# Fitting an antibody to a Luteimonas DUF2188 protein

Our target is a DUF2188 domain-containing protein from Luteimonas: MERNLVVIEPAPTGWRVADDLAGSDTFATKAKAILAAYALASERQQRTGRAVAIKMPDGWGGTMVVGAEA

Our starting binder is this antibody Fv: VH: QVQLQESGPGLVKPSETLSVTCTVSGGSISSGNFIVGWIRQPPGKGLEWIGSISNSGRAYYNPSLKSRVTISVDTSKNQFSLKLSSVTAADTAVYYCARLAAISFGGRPMRHALYFDHWGQGTLVTVSS VL: DIQMTQSPSTLSASVGDSVTITCRASQSLDILLAWYQQKPGKAPKLLIYKLSTLQSGVPSRFSGSGSGTEFTLTISSLQPDDFATYYCQQLLELPWTFGQGTKLEIK

Computed backbone of the complex, before any changes:
Amino acid sequence: MERNLVVIEPAPTGWRVADDLAGSDTFATKAKAILAAYALASERQQRTGRAVAIKMPDGWGGTMVVGAEA
Amino acid sequence: QVQLQESGPGLVKPSETLSVTCTVSGGSISSGNFIVGWIRQPPGKGLEWIGSISNSGRAYYNPSLKSRVTISVDTSKNQFSLKLSSVTAADTAVYYCARLAAISFGGRPMRHALYFDHWGQGTLVTVSS
Amino acid sequence: DIQMTQSPSTLSASVGDSVTITCRASQSLDILLAWYQQKPGKAPKLLIYKLSTLQSGVPSRFSGSGSGTEFTLTISSLQPDDFATYYCQQLLELPWTFGQGTKLEIK
Repeated sequence: MERNLVVIEPAPTGWRVADDLAGSDTFATKAKAILAAYALASERQQRTGRAVAIKMPDGWGGTMVVGAEA
Repeated sequence: QVQLQESGPGLVKPSETLSVTCTVSGGSISSGNFIVGWIRQPPGKGLEWIGSISNSGRAYYNPSLKSRVTISVDTSKNQFSLKLSSVTAADTAVYYCARLAAISFGGRPMRHALYFDHWGQGTLVTVSS
Repeated sequence: DIQMTQSPSTLSASVGDSVTITCRASQSLDILLAWYQQKPGKAPKLLIYKLSTLQSGVPSRFSGSGSGTEFTLTISSLQPDDFATYYCQQLLELPWTFGQGTKLEIK
């Protein structure tokens, strides 16, 4: 079970990166959202020492989970 | 340093299953997040991603091959494996395993399935009757 | 799927030249692009990731640039060791896809 999760999802004006511990930001492109999610997850893992996963659309109608799985 | 080494059958008959193993040395695949991708290259042609798998066993497959491919991991042997069924001459290629690298942001990298920073030497598998 | 198209397919040049290889993506990638070098009989070697970040040990005569859907690999002052085939790869989404390759040959 993942307890630290960053979520990338479509939004009306682009792509949203949501943090389960903080609010969310919206980005104009999927690429910018991915880069932001990676930066957020890396900073949290470095600061907290806990694994952080990123959940995002897989491009085929489903979702994929990436990031550190201990 | 971590190193990857492919081992395959060399020659496989049409309609059979080809199997390639990727043995990791210089480190344990059970230590931390370890993700391997499989890429193939027909002689004189370009690169095609087949699929990726983490040391936890979570796998993702190229839809073009998904019905015929299985990727697996055996942590006790420090190995990843690729099986491709129902092969034809079009499956003749050099088969590579490669480690997916993490993008580093401010120090500690997160290992992600993005790009391949360490490649094995490749093993040619020829499909011929 | 994101299609990656490289040009030219083959490029002839002399030692000391500067050359540019182009990669076009079917979708905007931002900086999510990598470049690989492959010599005959060898595995590909990562040169550049995140558009312009050099992998450790790669000479500074290699540089990457671009934006949106158009990307370039530039090799300044070509050395004999640089004659190889070059591939781009998109880093945005599955399935991971590569350009078809650009073969850089000695003139």

At the outset, CDR-H3 lies against a target helix around Y38 and S42. The light chain meets the same helix near K30 and L35, and both chains reach W60 in a loop. Binder residues carry the prefix H: or L:, numbered sequentially along each chain, and target residues carry none.

Every structure and binding effect here is computed, not measured in a laboratory. Each candidate is built from the best design so far, which we call the parent.

## 1. Position L:94

We begin in CDR-L3 with L to R at position L:94, where leucine rests against W60 and M64. With this mutation, the binder is predicted to bind more readily, and it becomes the parent.

Arginine keeps W60 but leaves M64, and the pose shifts. The H:G106 backbone gains a hydrogen bond to S42, and H:M110 settles against L35 and Y38. Meanwhile H:Y60 loses M64 and V65, and H:F105 loses Y38. The benefit may come from this reseating more than from the charge.

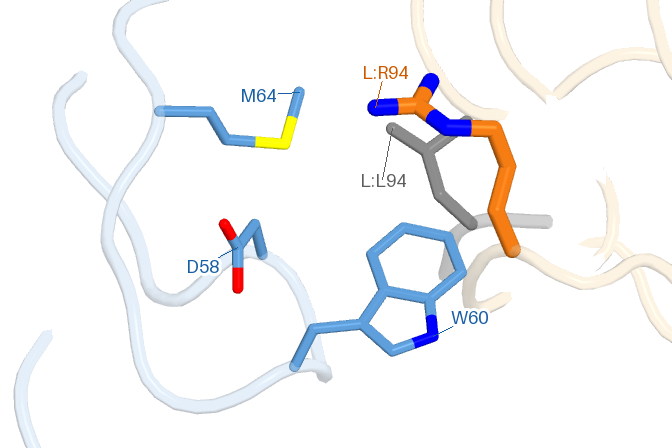
L to R at L:94 near D58, W60 and M64, with the old side chain gray, the new one orange and target residues blue. The close-ups each come from a single predicted structure, whose polar contacts are dashed; the text follows the consensus of the predictions, so the two can differ.

## 2. Position H:106

Next is G to A at position H:106, the CDR-H3 glycine whose backbone bonds to S42. Compared with the parent, this candidate shows a predicted gain in affinity, so we keep it.

The hydrogen bond survives, and the new methyl group touches A39. Alanine probably adds a little nonpolar contact while restraining a flexible loop.

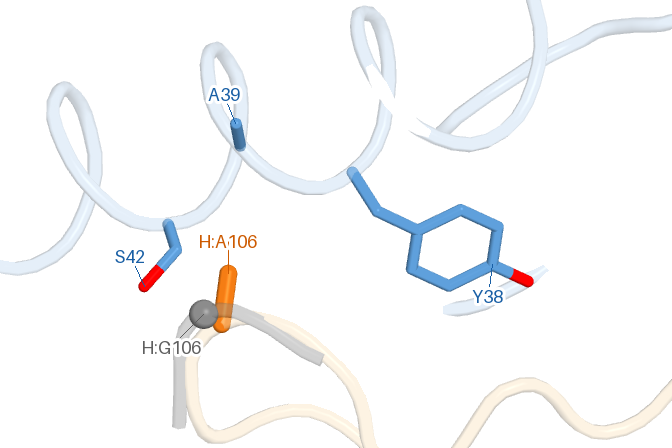
G to A at H:106, with Y38, A39 and S42.

## 3. Position H:110

Now take M to L at position H:110, where methionine lies across L35 and Y38. Against the target, this variant is predicted to perform worse than the parent, and we set it aside.

Leucine holds Y38 but loses L35. Both side chains are hydrophobic, so shape is the likely issue: a flexible, unbranched chain may follow this surface more closely.

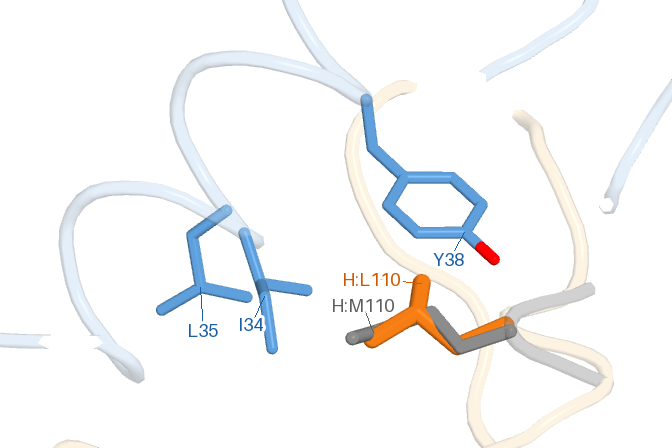
M to L at H:110, with I34, L35 and Y38.

## 4. Position L:92

This candidate has L to V at position L:92, where leucine contacts K30 and A31. So mutated, the binder is expected to bind far less readily, and the parent stays.

Valine retains only K30, the pose shifts, and H:H112 comes off Y38. Leucine's extra reach seems to help seat the antibody, with effects extending to the other chain.

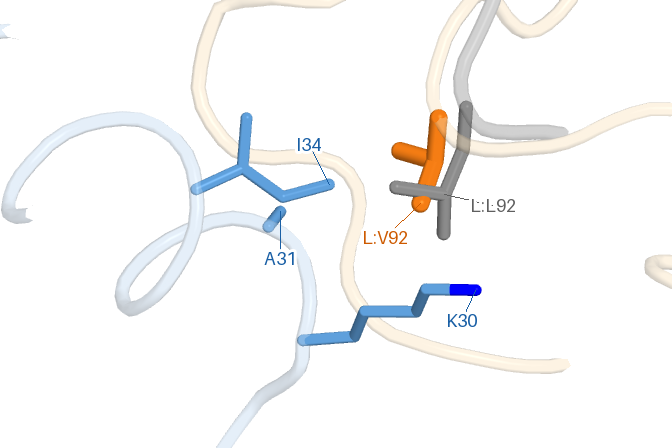
L to V at L:92, with K30, A31 and I34.

## 5. Position L:32

In CDR-L1 we have L to F at position L:32, where the parent's leucine only grazes A31. Relative to the parent, the computed affinity rises, and this candidate takes over.

The ring covers A31, I34 and L35, plausibly filling a hydrophobic patch that leucine left open. Elsewhere, H:W49 and H:Y60 come against W60. Some contacts go: H:A106 leaves A39, H:M110 leaves L35, and H:R108 loses a hydrogen bond to the G67 backbone.

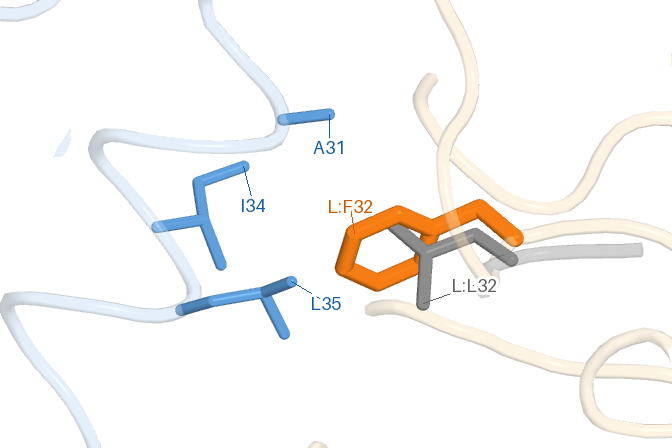
L to F at L:32, with A31, I34 and L35.

## 6. Position H:105

Consider F to N at position H:105, whose ring now sits against L35. This variant is predicted to perform far worse than the parent and is dropped.

No reliable pose emerges, so we cannot describe new contacts. A small polar amide is presumably a poor substitute for a broad nonpolar ring beside leucine.

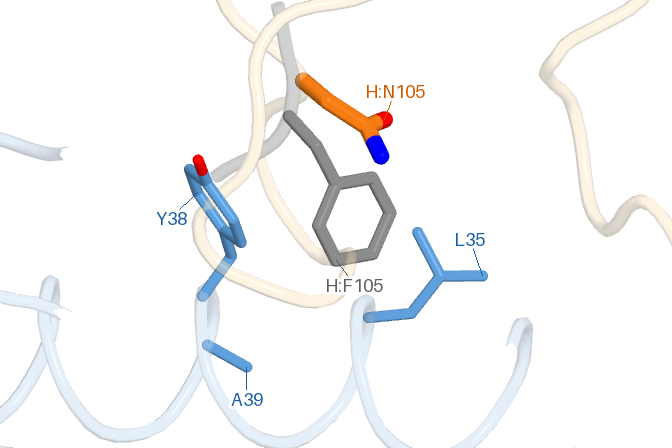
F to N at H:105, overlaid on the parent's pose, with L35, Y38 and A39.

## 7. Position H:112

Here the mutation is H to E at position H:112. Histidine nestles among I34, Y38, M56 and M64 and hydrogen-bonds to Y38. With glutamate, the binder is predicted to bind less readily, so we keep the parent.

Glutamate touches just W60 and M64, while H:W49, H:Y60 and H:P63 all lose W60. This largely nonpolar pocket seems to suit a ring that can both pack and form a hydrogen bond.

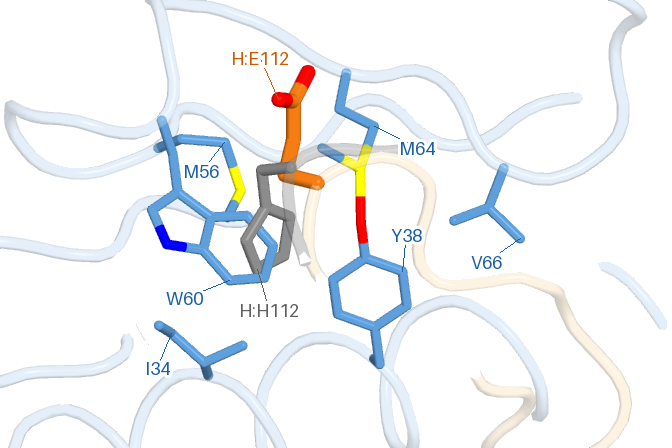
H to E at H:112, with I34, Y38, M56, W60, M64 and V66.

## 8. Position L:28

We turn to S to Y at position L:28, where serine touches T29. Beside the parent, this candidate shows essentially no change in predicted affinity, and it is not retained.

Tyrosine reaches A31 and K32 as well as T29. The contacts don't explain the flat result, but they remind us that touching more need not help.

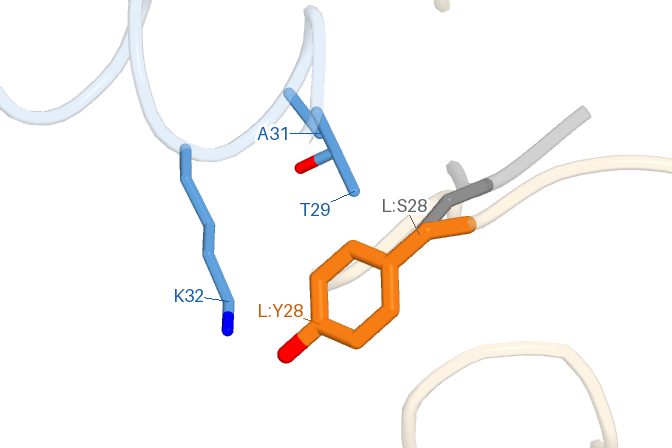
S to Y at L:28, with T29, A31 and K32.

## 9. Positions H:60 and H:111

Two mutations come together: Y to L at position H:60 and R to D at position H:111. The tyrosine leans on W60, and the arginine brushes Y38. The variant is predicted to perform on par with the parent, which stays.

H:L60 has no lasting target contact, and H:D111 still only brushes Y38. Neither the ring nor the positive charge appears essential, although opposing effects could cancel.

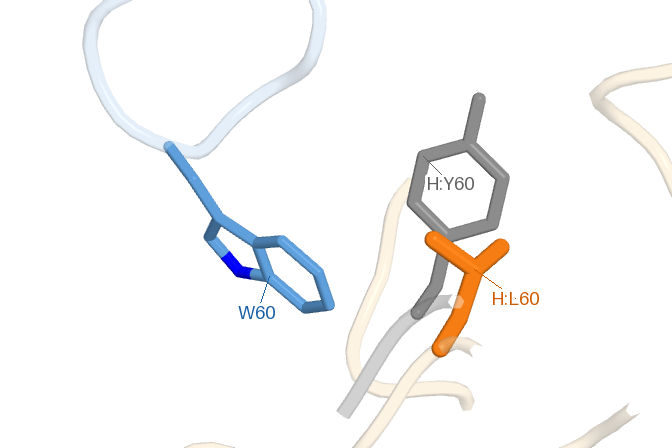
Y to L at H:60, with the target's W60.

## 10. Position H:112

We return to the histidine among I34, Y38, M56 and M64, with H to V at position H:112. The binder is now expected to bind far less readily, and we discard it.

It yields no dependable pose. Hydrophobicity alone appears insufficient: valine is short, has no ring, and cannot offer Y38 a side-chain hydrogen bond.

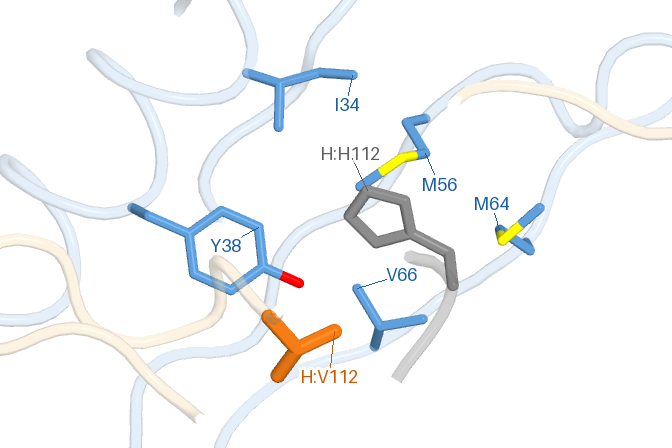
H to V at H:112, overlaid on the parent's pose, with I34, Y38, M56, M64 and V66.

## 11. Position L:94

Now comes a charge reversal, R to E at position L:94, where arginine lies against W60. Compared with the parent, predicted affinity is about the same, so arginine remains.

Glutamate also lies against W60 and adds a hydrogen bond to it. Since opposite charges fare alike, charge is probably not what matters here.

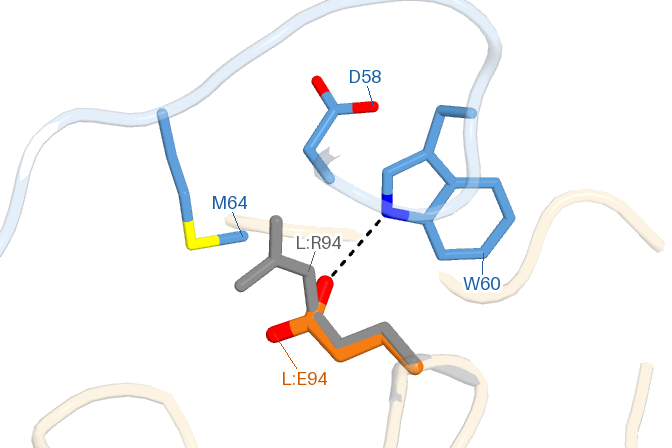
R to E at L:94, with D58, W60 and M64.

## 12. Positions H:105 and H:109

This candidate pairs F to M at position H:105 with P to Y at position H:109. The phenylalanine contacts L35, while the proline scarcely meets Y38. The variant is predicted to perform far worse than the parent, and neither mutation is kept.

The antibody adopts a different pose, with H:M105 on Y38 and H:Y109 making no steady contact. Losing the phenylalanine ring may again be costly, but we cannot separate that from replacing the proline.

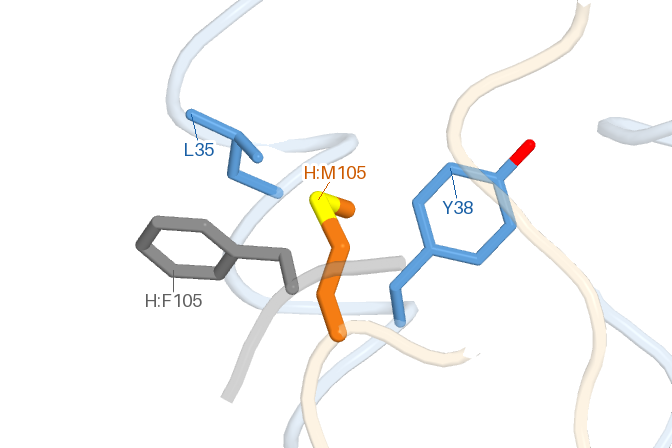
F to M at H:105, with the parent overlaid on the variant's pose, near L35 and Y38.

## 13. Positions H:110 and H:112

Here M to L at position H:110 accompanies H to Q at position H:112. Methionine touches Y38, and histidine occupies its pocket beside it. With both mutations, the binder is predicted to bind less readily, and the parent stands.

H:L110 contacts Y38 and M64, but H:Q112 keeps only M64. H:W49, H:Y60 and H:P63 again lose W60. In exchange, H:F105 meets Y38, the H:P109 backbone bonds to Y38, and L:L92 meets K30. Both positions have already proved sensitive, so either mutation could contribute.

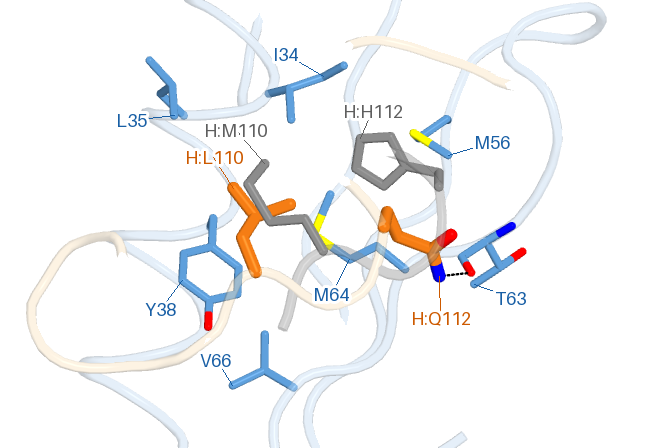
H to Q at H:112 and M to L at H:110, with I34, L35, Y38, M56, T63, M64 and V66.

## 14. Position L:30

Back in CDR-L1, we try D to T at position L:30, where aspartate touches L35. Relative to the parent, this candidate shows a large predicted loss of affinity and goes no further.

No pose can be assigned with confidence. Aspartate forms a salt bridge with K32 in the starting design, so its charge may matter, though that bridge is not evident in this parent.

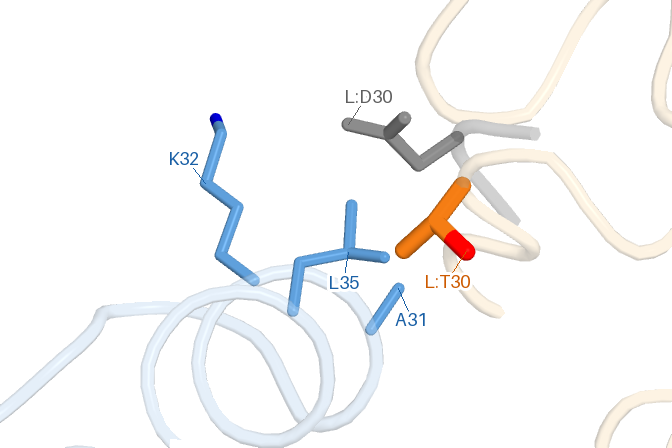
D to T at L:30, overlaid on the parent's pose, with A31, K32 and L35.

## 15. Positions H:111 and L:94

We combine R to P at position H:111 with R to V at position L:94. The first arginine skims Y38, and the second rests on W60. This variant is predicted to outperform the parent, and both mutations carry forward.

H:P111 contacts V66, L:V94 fits against G59 and W60, and L:L92 regains K30. Proline may steady CDR-H3, and compact valine may suit the target's loop, but neither can be credited alone.

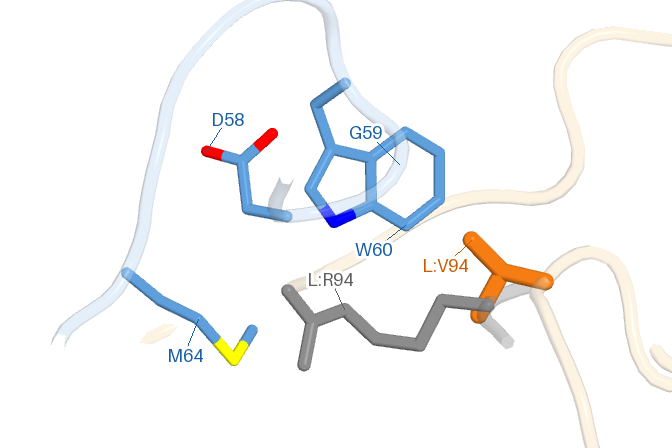
R to V at L:94, with D58, G59, W60 and M64.

## 16. Position H:109

Next is P to L at position H:109, where proline lightly touches Y38 and V66. The binder is expected to bind much as before, so the parent stays.

Leucine merely grazes Y38. Proline itself seems dispensable, which suggests, without proving it, that H:105 drove the loss in candidate 12.

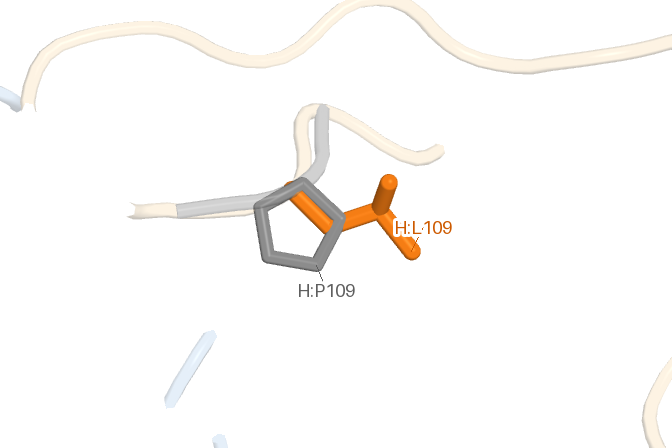
P to L at H:109, with no target residue close enough to draw.

## 17. Position H:108

Now consider R to A at position H:108. Arginine runs along Y38, A41 and S42 and hydrogen-bonds to Q45 and the V52 backbone. Compared with the parent, the candidate loses predicted affinity, and we keep arginine.

Alanine touches only V66. H:P111 moves from V66 to M64, and H:H112 picks up W60 as H:W49 and H:P63 lose it. Arginine likely contributes both a long packing surface and a polar tip that links the helix to V52.

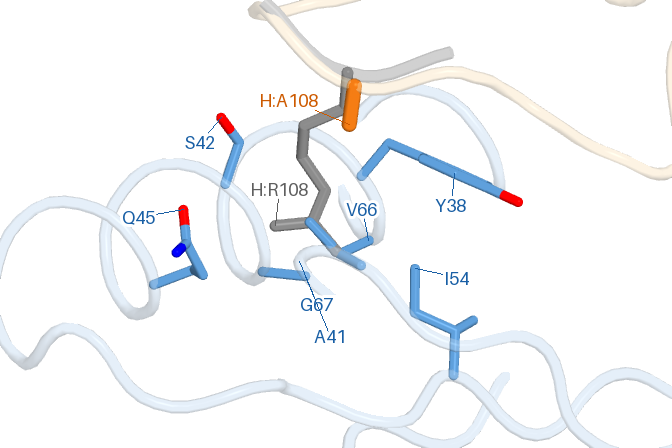
R to A at H:108, with Y38, A41, S42, Q45, I54, V66 and G67.

## The resulting design

The best design overall is candidate 15: VH: QVQLQESGPGLVKPSETLSVTCTVSGGSISSGNFIVGWIRQPPGKGLEWIGSISNSGRAYYNPSLKSRVTISVDTSKNQFSLKLSSVTAADTAVYYCARLAAISFAGRPMPHALYFDHWGQGTLVTVSS VL: DIQMTQSPSTLSASVGDSVTITCRASQSLDIFLAWYQQKPGKAPKLLIYKLSTLQSGVPSRFSGSGSGTEFTLTISSLQPDDFATYYCQQLLEVPWTFGQGTKLEIK

It differs from the start at H:A106, H:P111, L:F32 and L:V94. It is predicted to bind far better than the start, with a confidently modelled interface.

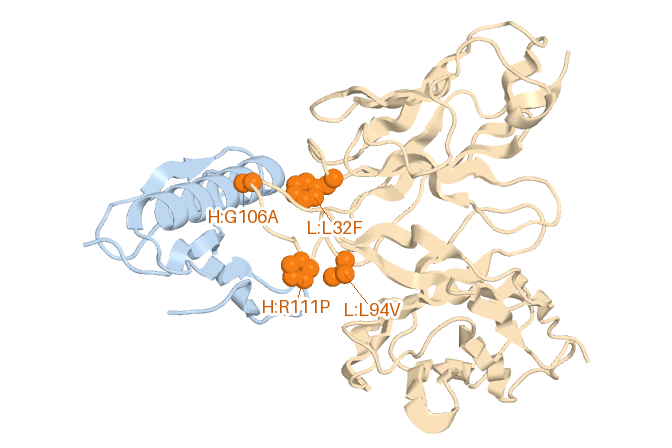
The whole final complex, with the target pale blue, the binder pale orange and side chains that differ from the start as orange spheres.

## What this target wants

The predictions favor close nonpolar coverage of the helix: phenylalanine at L:32 over A31, I34 and L35, phenylalanine at H:105 on L35, leucine at L:92 against K30 and A31, and methionine at H:110 on Y38.

They also favor well-placed polar groups. Histidine at H:112 fills the pocket beside Y38, arginine at H:108 reaches Q45 and V52, and alanine at H:106 keeps its backbone bond to S42. L:D30 and L:E93 pair with K32 and K30, though only L:30 was tested. Valine at L:94 by W60 and proline at H:111 by V66 are favored as a pair.

The predictions argue against shortening L:92 or H:108, branching H:110, giving up the rings at H:105 or H:112, or replacing the aspartate at L:30. A larger side chain at L:28, leucine at H:109 or a charge reversal at L:94 brings no expected benefit.